# Nanobody mutations against Kinase-associated protein B

Target, Kinase-associated protein B from Bacillales: MAELQVGEVVTGIYKTGKYIGEITEIRPQHYLVRVLAVIKHPMQGDLHSPKDADVLIFHERRALSFREQANIPKQMVKPFENEVPEYMESLKEAVAKMKTELAETASEWAEMSIKAMESLEKDYKF

Starting nanobody, numbered sequentially along the chain: EVQLLESGGGEVQPGGSLRLSCAASGSDFRFSLMSWYRQAPGKQREWVSTILGEESIAYAESVKGRFTISRDNAKNTLYLQMSSLRAEDTAVYYCARLRFDGDDDGGVYYYWGQGTLVTVKP

A model of the two together, with the target as the first chain:
């Protein structure tokens, strides 16, 4: 359970996404992690239940950009010892995998999510 | 709407085993980040384990090797298999699902279940 060090290459779970990155700062309960690659694209949409009504605000959620830094809880960070893939290739693969999984889900939420992913693909300039 | 209902708590002898279940709502369950937390009387709520998808799993040091988190996406159910239970594991166990917040402030917010009591008797 050794503390990880600045410069170490790690995986980190940030919200609903998972990334490969490099530790740039050690904080009391977090590591600051600079993104190098995407393993898992964030899930789309925004689910909330106001006290008296169901209101769904469906948002597109972008993956963290190349070299963007995120404050990740230490328990969500693990050493990564394999070759780091190229960022854009990793992003393409993560998007493709999520679209495949969404197509298998067969729901209104999944259909909206696929549309969001298709919109994001344009923004990512694949 | 997110609904979470824990079950499977009860009394068990030290060294015993127990499996907790959390019935969850939503067709998006498969993609969600799910966690277990616990709270002993008079103590702060303590993180136990987290699962994102089927393969991205983390545990608190105090439960590593004794507890196993898993999920069944076809049944919309989160599990916590607890073994080698000890007196310090006595707590109300809560199922939690990560909530989107729309902001980039780094905050982590959850929807919470009602909890299920686990008592490890001396």
């Amino acid at each position: 359970m050794a503390e990880l060090q600045v410069g170490e290459v790690v995986t980190g779970i940030y919200k609903t996404g998972k990334y490969i990155g490099e530790i740039t700062e050690i904080r009391p309960q977090h590591y600051l992690v600079r993104v190098l690659a995407v393993i898992k694209h964030p899930m789309q949409g925004d689910l909330h239940s106001p006290k008296d009504a169901d209101v769904l605000i469906f948002h597109e959620r972008r993956a963290l950009s190349f070299r963007e830094q995120a404050n990740i809880p230490k328990q969500m960070v693990k050493p990564f010892e394999n070759e780091v893939p190229e960022y854009m290739e990793s992003l393409k693969e993560a998007v493709a995998k999520m679209k495949t999984e969404l197509a298998e889900t067969a729901s209104e939420w999944a259909e909206m999510s696929i549309k969001a992913m298709e919109s994001l693909e344009k923004d990512y300039k694949f | 709407e997110v609904q979470l209902l824990e079950s499977g708590g009860g009394e068990v002898q030290p060294g015993g085993s127990l499996r907790l279940s959390c019935a969850a709502s939503g067709s998006d369950f498969r993609f969600s980040l799910m966690s277990w937390y616990r709270q002993a009387p008079g103590k702060q709520r303590e993180w136990v384990s987290t699962i994102l998808g089927e393969e991205s799993i983390a545990y608190a040091e105090s439960v590593k090797g004794r507890f196993t988190i898993s999920r069944d996406n076809a049944k919309n159910t989160l599990y916590l298999q607890m073994s080698s239970l000890r007196a310090e594991d006595t707590a109300v166990y809560y199922c939690a699902r990560l909530r989107f917040d729309g902001d980039d402030d780094g905050g982590v917010y959850y929807y919470w279940g009602q909890g299920t009591l686990v008592t490890v008797k001396p």

All structures and binding effects described here are computed, not measured.

## Phenylalanine 100 to aspartate

Q: In the binder's CDR3, Phe100 rests against target Thr16 and Arg61. Does aspartate here tighten or loosen the modelled complex?

A: It tightens the complex, and this mutant becomes the incumbent, the design to beat. Asp100 forms a salt bridge with target Arg61 and backbone hydrogen bonds with Asp46 and Arg61. Pairing with the arginine probably outweighs repulsion from nearby Asp46.

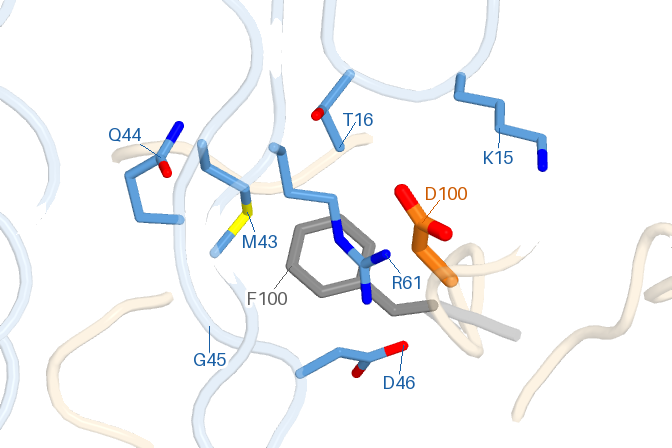
Phenylalanine 100 (gray) to aspartate (orange), with target Thr16, Asp46 and Arg61 in blue. Each close-up shows one of several predicted models, with close polar atoms joined by dashes; the description keeps to bonds found in a majority of the models.

## Threonine 50 to isoleucine

Q: The binder's Thr50, in CDR2, touches target Met76. Is isoleucine good or bad news for predicted binding?

A: Bad news: it suffers greatly, and the incumbent stays. The mutant cannot be placed reliably on the target. Added bulk or the lost hydroxyl may be responsible.

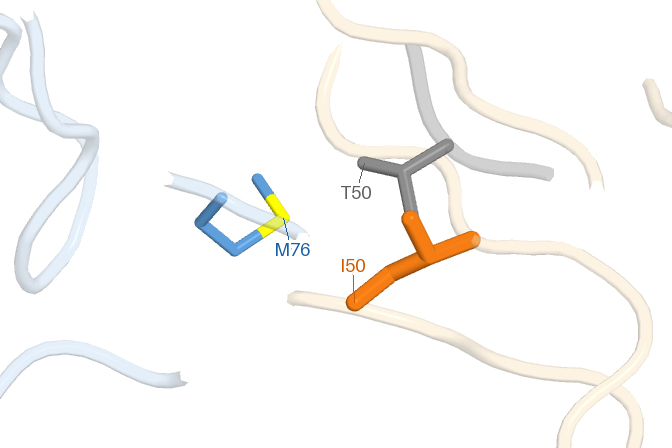
Threonine 50 to isoleucine, with target Met76.

## Aspartate 100 to tyrosine

Q: The binder's Asp100 pairs with target Arg61. What is the predicted binding consequence of tyrosine here?

A: Decline, and a large one. Tyr100 lies against target Lys15 and Arg61, but the salt bridge and backbone hydrogen bonds disappear. A neutral ring apparently cannot replace them.

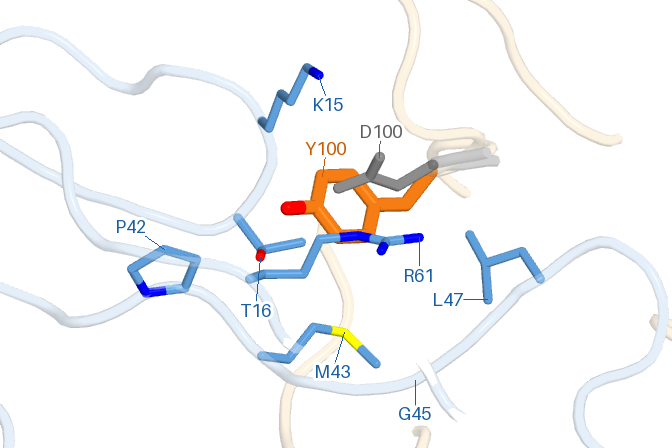
Aspartate 100 to tyrosine, with target Lys15, Thr16 and Arg61.

## Serine 27 to lysine

Q: In the binder's CDR1, Ser27 hydrogen-bonds to target Ser107. Does lysine tighten or loosen the computed complex?

A: It loosens it sharply. No dependable binding arrangement emerges. A long, charged side chain may fit poorly where a small polar one sits.

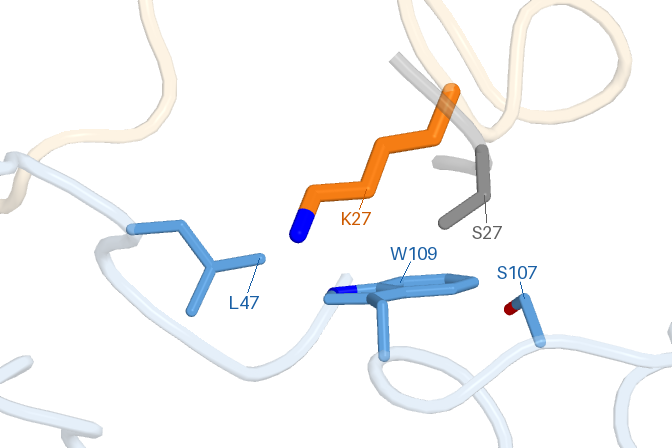
Serine 27 to lysine, with target Leu47, Ser107 and Trp109.

## Arginine 30 to glutamate

Q: The binder's Arg30, in CDR1, leans on target Glu101 and forms a salt bridge with Glu104. Is glutamate good or bad news for expected binding?

A: Very bad news, and the model leaves the binder's position uncertain. Reversing the charge probably turns attraction to this acidic stretch of helix into repulsion.

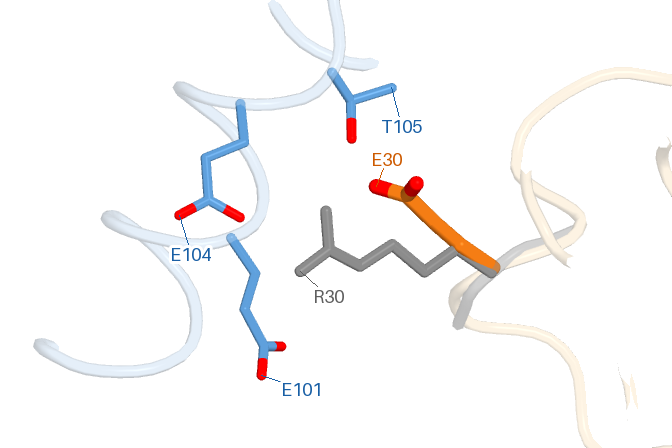
Arginine 30 to glutamate, overlaid on the incumbent's pose, with target Glu101, Glu104 and Thr105.

## Glutamate 55 to tryptophan

Q: The binder's Glu55, in CDR2, has no consistent partner on the target. What word describes the predicted effect of tryptophan on binding?

A: Decline, by a wide margin. The mutant has no trustworthy docked structure, and the contacts do not explain the loss.

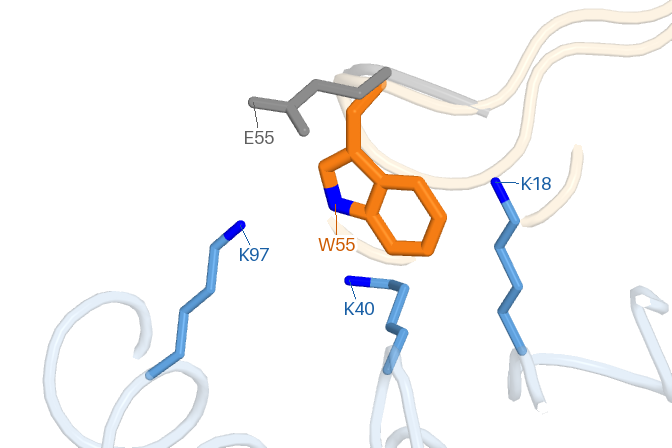
Glutamate 55 to tryptophan, overlaid on the incumbent's pose, with target Lys18, Lys40 and Lys97.

## Leucine 52 to tryptophan

Q: In the binder's CDR2, Leu52 nestles against target Ile13, Thr16 and Lys40. Does tryptophan tighten or loosen the modelled complex?

A: It loosens it greatly, leaving no clear binding orientation. The double ring is probably too large for the space leucine fills.

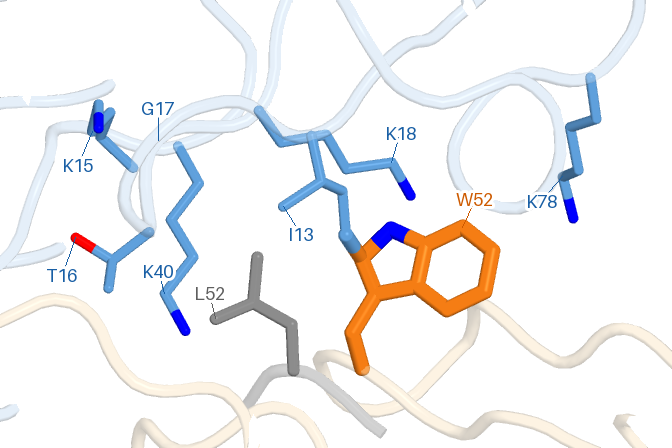
Leucine 52 to tryptophan, with target Ile13, Thr16 and Lys40.

## Leucine 33 to tryptophan

Q: The binder's Leu33, in CDR1, only grazes target Ile13, Lys15 and Thr16. Is tryptophan good or bad news for computed binding?

A: Bad news: it falls steeply, and the complex cannot be modelled with confidence. Light contact need not mean spare room, and tryptophan may crowd the target or the binder's own loops.

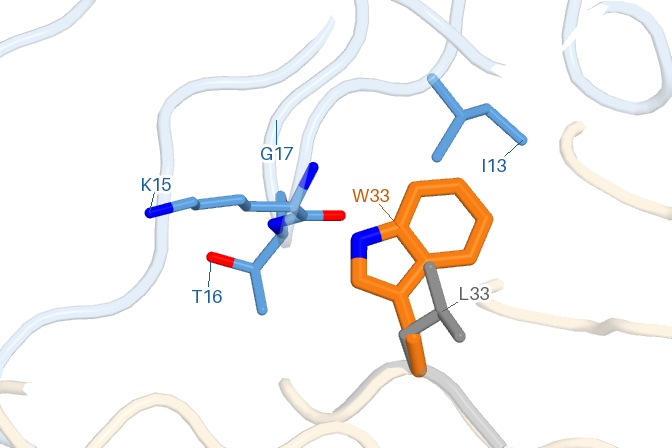
Leucine 33 to tryptophan, overlaid on the incumbent's pose, with target Ile13, Lys15 and Thr16.

## Threonine 50 to valine

Q: The binder's Thr50 sits against target Met76. What does valine mean for predicted binding?

A: Decline, a severe one, with no reliable placement. Valine is about the size of threonine, so the hydroxyl that both valine and isoleucine lack likely matters more than bulk. The Met76 contact does not reveal why.

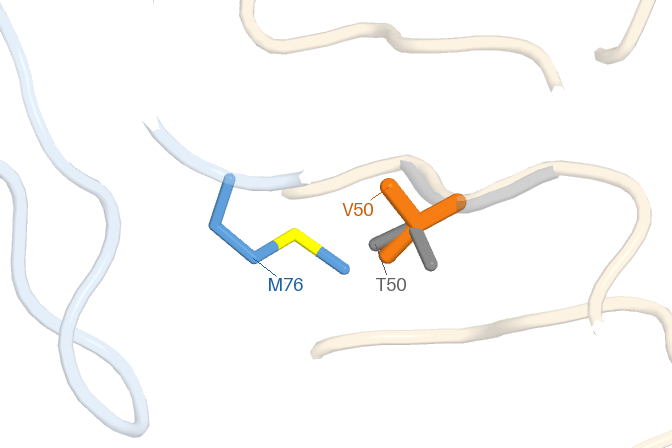
Threonine 50 to valine, overlaid on the incumbent's pose, with target Met76.

## Arginine 97 to glutamine

Q: In the binder's CDR3, Arg97 just brushes target Met43. Does glutamine tighten or loosen the predicted complex?

A: It loosens it markedly, and the binding geometry is unresolved. So faint a contact does not account for this; the arginine may instead support the binder's loop shape.

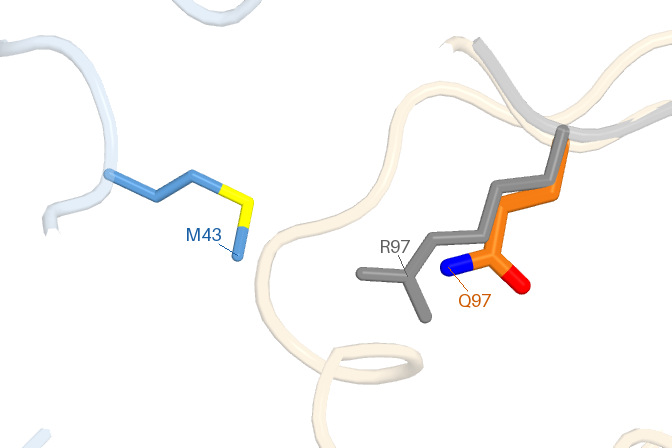
Arginine 97 to glutamine, overlaid on the incumbent's pose, with target Met43.

## Aspartate 100 to threonine

Q: The binder's Asp100 pairs with target Arg61 but lies near the like-charged Asp46. Is threonine good or bad news for modelled binding?

A: Bad news: it drops far below the incumbent's. Thr100 hydrogen-bonds to target Asp46 and keeps a backbone hydrogen bond with Arg61, but loses the salt bridge. Phenylalanine, tyrosine and threonine all trail aspartate, suggesting that negative charge is what counts.

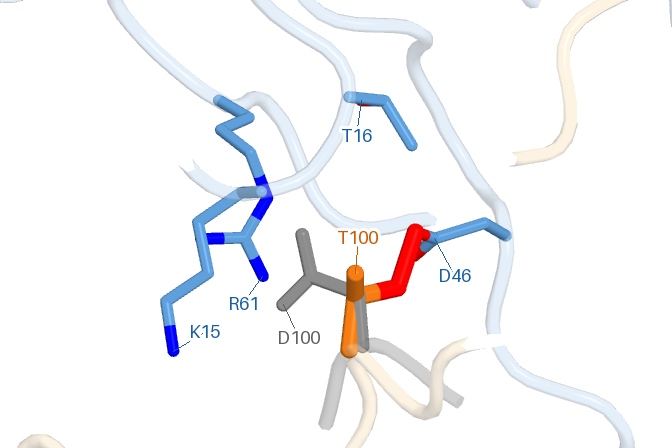
Aspartate 100 to threonine, with target Asp46 and Arg61.

## Phenylalanine 31 to leucine

Q: The binder's Phe31, in CDR1, lies among target Met43, Met98, Glu101, Leu102 and Trp109. Which word sums up leucine's expected effect on binding?

A: Decline, and a steep one. The prediction settles on no convincing complex. Leucine is also hydrophobic, but probably cannot fill this largely nonpolar patch as the ring does.

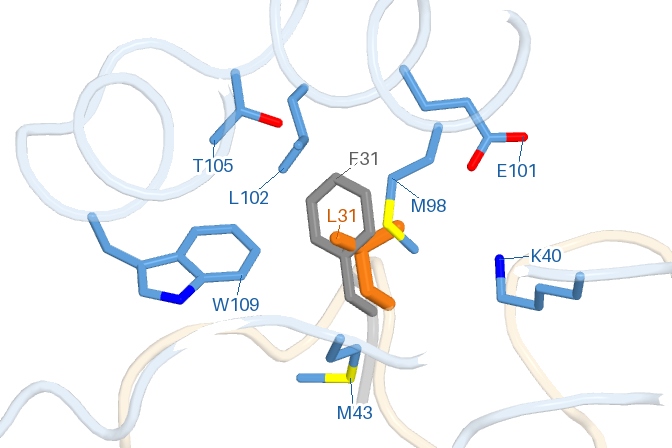
Phenylalanine 31 to leucine, with target Met43, Met98, Glu101, Leu102 and Trp109.

## Glycine 53 to glutamine

Q: In the binder's CDR2, Gly53 makes no lasting target contact. Does glutamine tighten or loosen the computed complex?

A: It loosens it greatly. The binder's placement becomes uncertain, and the contacts offer no explanation. Glutamine may add bulk without a compensating interaction.

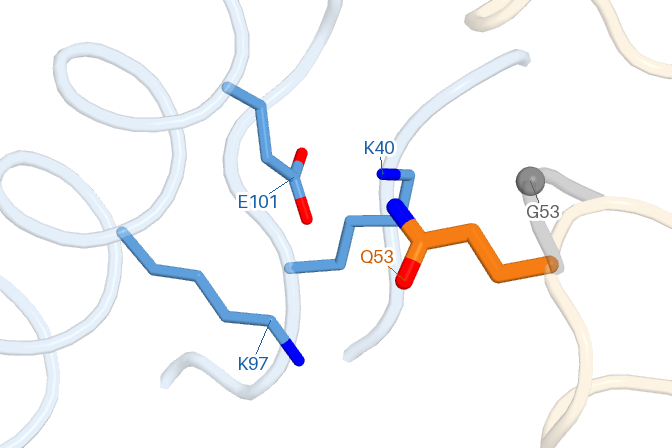
Glycine 53 to glutamine, overlaid on the incumbent's pose, with target Lys40, Lys97 and Glu101.

## Aspartate 28 to glycine

Q: The binder's Asp28, in CDR1, presses against target Met43 and Trp109. Is glycine good or bad news for predicted binding?

A: Good news: it rises greatly, and this mutant becomes the incumbent. Gly28 only skims those residues, while binder Ser27 now rests on target Trp109. Removing a charge from a nonpolar surface probably helps, and glycine's flexibility may let the loop settle.

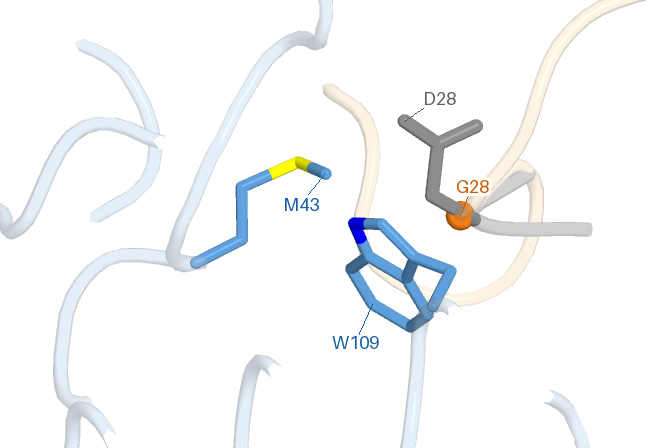
Aspartate 28 to glycine, with target Met43 and Trp109.

## Glycine 53 to aspartate

Q: In the new incumbent, Gly53 lightly touches target Lys40. What is the computed binding consequence of aspartate?

A: Improvement. This mutant takes over as the incumbent. Asp53 forms a salt bridge with target Lys40, a likely source of the gain that neutral glutamine cannot supply, although the glutamine mutant also lacks Gly28. Binder Glu55 gains a backbone hydrogen bond with target Lys18, binder Ser56 gains contact with target Ile13, and binder Leu52 loses contact with target Gly17.

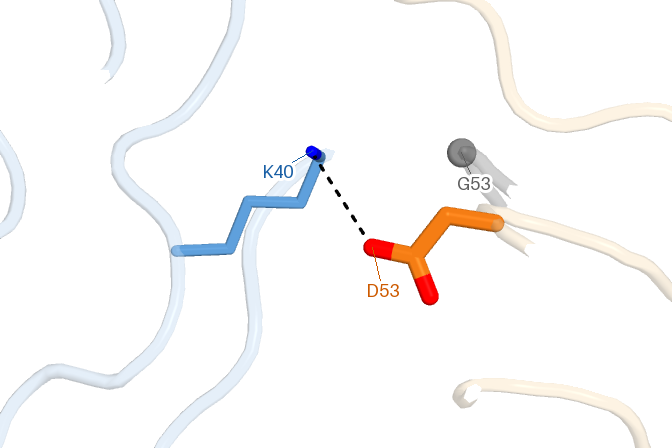
Glycine 53 to aspartate, with target Lys40.

## Leucine 52 to phenylalanine

Q: The binder's Leu52 now sits against target Thr16 and Lys40. Does phenylalanine tighten or loosen the modelled complex?

A: It loosens it, and the incumbent stays. Phe52 keeps target Thr16 and trades Lys40 for Ile13. Binder Asp53 and Glu55 gain salt bridges with target Lys18, and Glu55's backbone hydrogen bond moves from target Lys18 to Lys78. However, binder Arg30 loses its hydrogen bond to the backbone of target Glu101, and binder Trp47 leaves target Met76. As with tryptophan, the ring may be too bulky, shifting the wider interface.

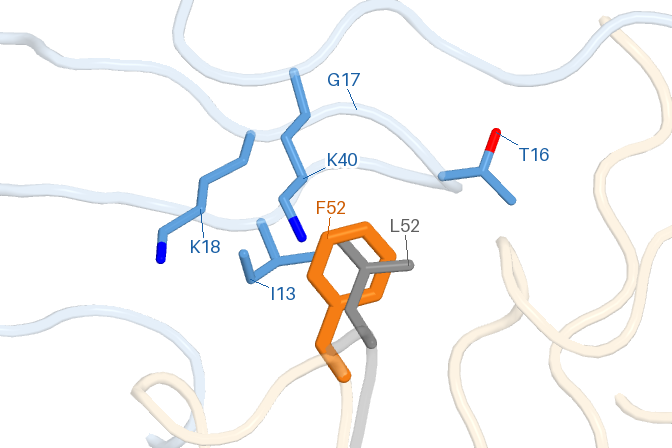
Leucine 52 to phenylalanine, with target Ile13, Thr16, Lys18 and Lys40.

## What this target wants from a binder

The best design combines phenylalanine 100 to aspartate, aspartate 28 to glycine and glycine 53 to aspartate. It is predicted to bind far better than the start, with a confidently modelled interface.

Its sequence: EVQLLESGGGEVQPGGSLRLSCAASGSGFRFSLMSWYRQAPGKQREWVSTILDEESIAYAESVKGRFTISRDNAKNTLYLQMSSLRAEDTAVYYCARLRDDGDDDGGVYYYWGQGTLVTVKP

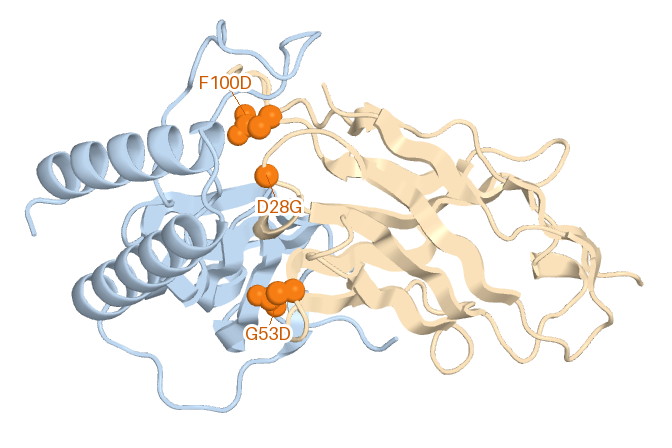
The final complex, with the target pale blue, the binder pale orange and the side chains that differ from the start as orange spheres.

The predictions favor complementary charges: binder Asp100 and Asp104 against target Arg61, binder Asp53 against target Lys40, and binder Arg30 against target Glu104. At the target's nonpolar patch around Met43 and Trp109, they favor the binder's aromatic Phe31 alongside small, uncharged Ser27 and Gly28.

Elsewhere on the binder, they prefer medium-sized Leu52 and hydroxyl-bearing Thr50. Binder Trp47 covers target Gln75 and Met76, while binder residues 55 to 57 hydrogen-bond with the target's strands at Lys18 and Lys78.

The predictions disfavor aromatic rings at binder positions 33, 52, 55 and 100, glutamine at 53 or 97, lysine at 27, and removing or reversing a paired charge. Even residues with little target contact can be costly to replace.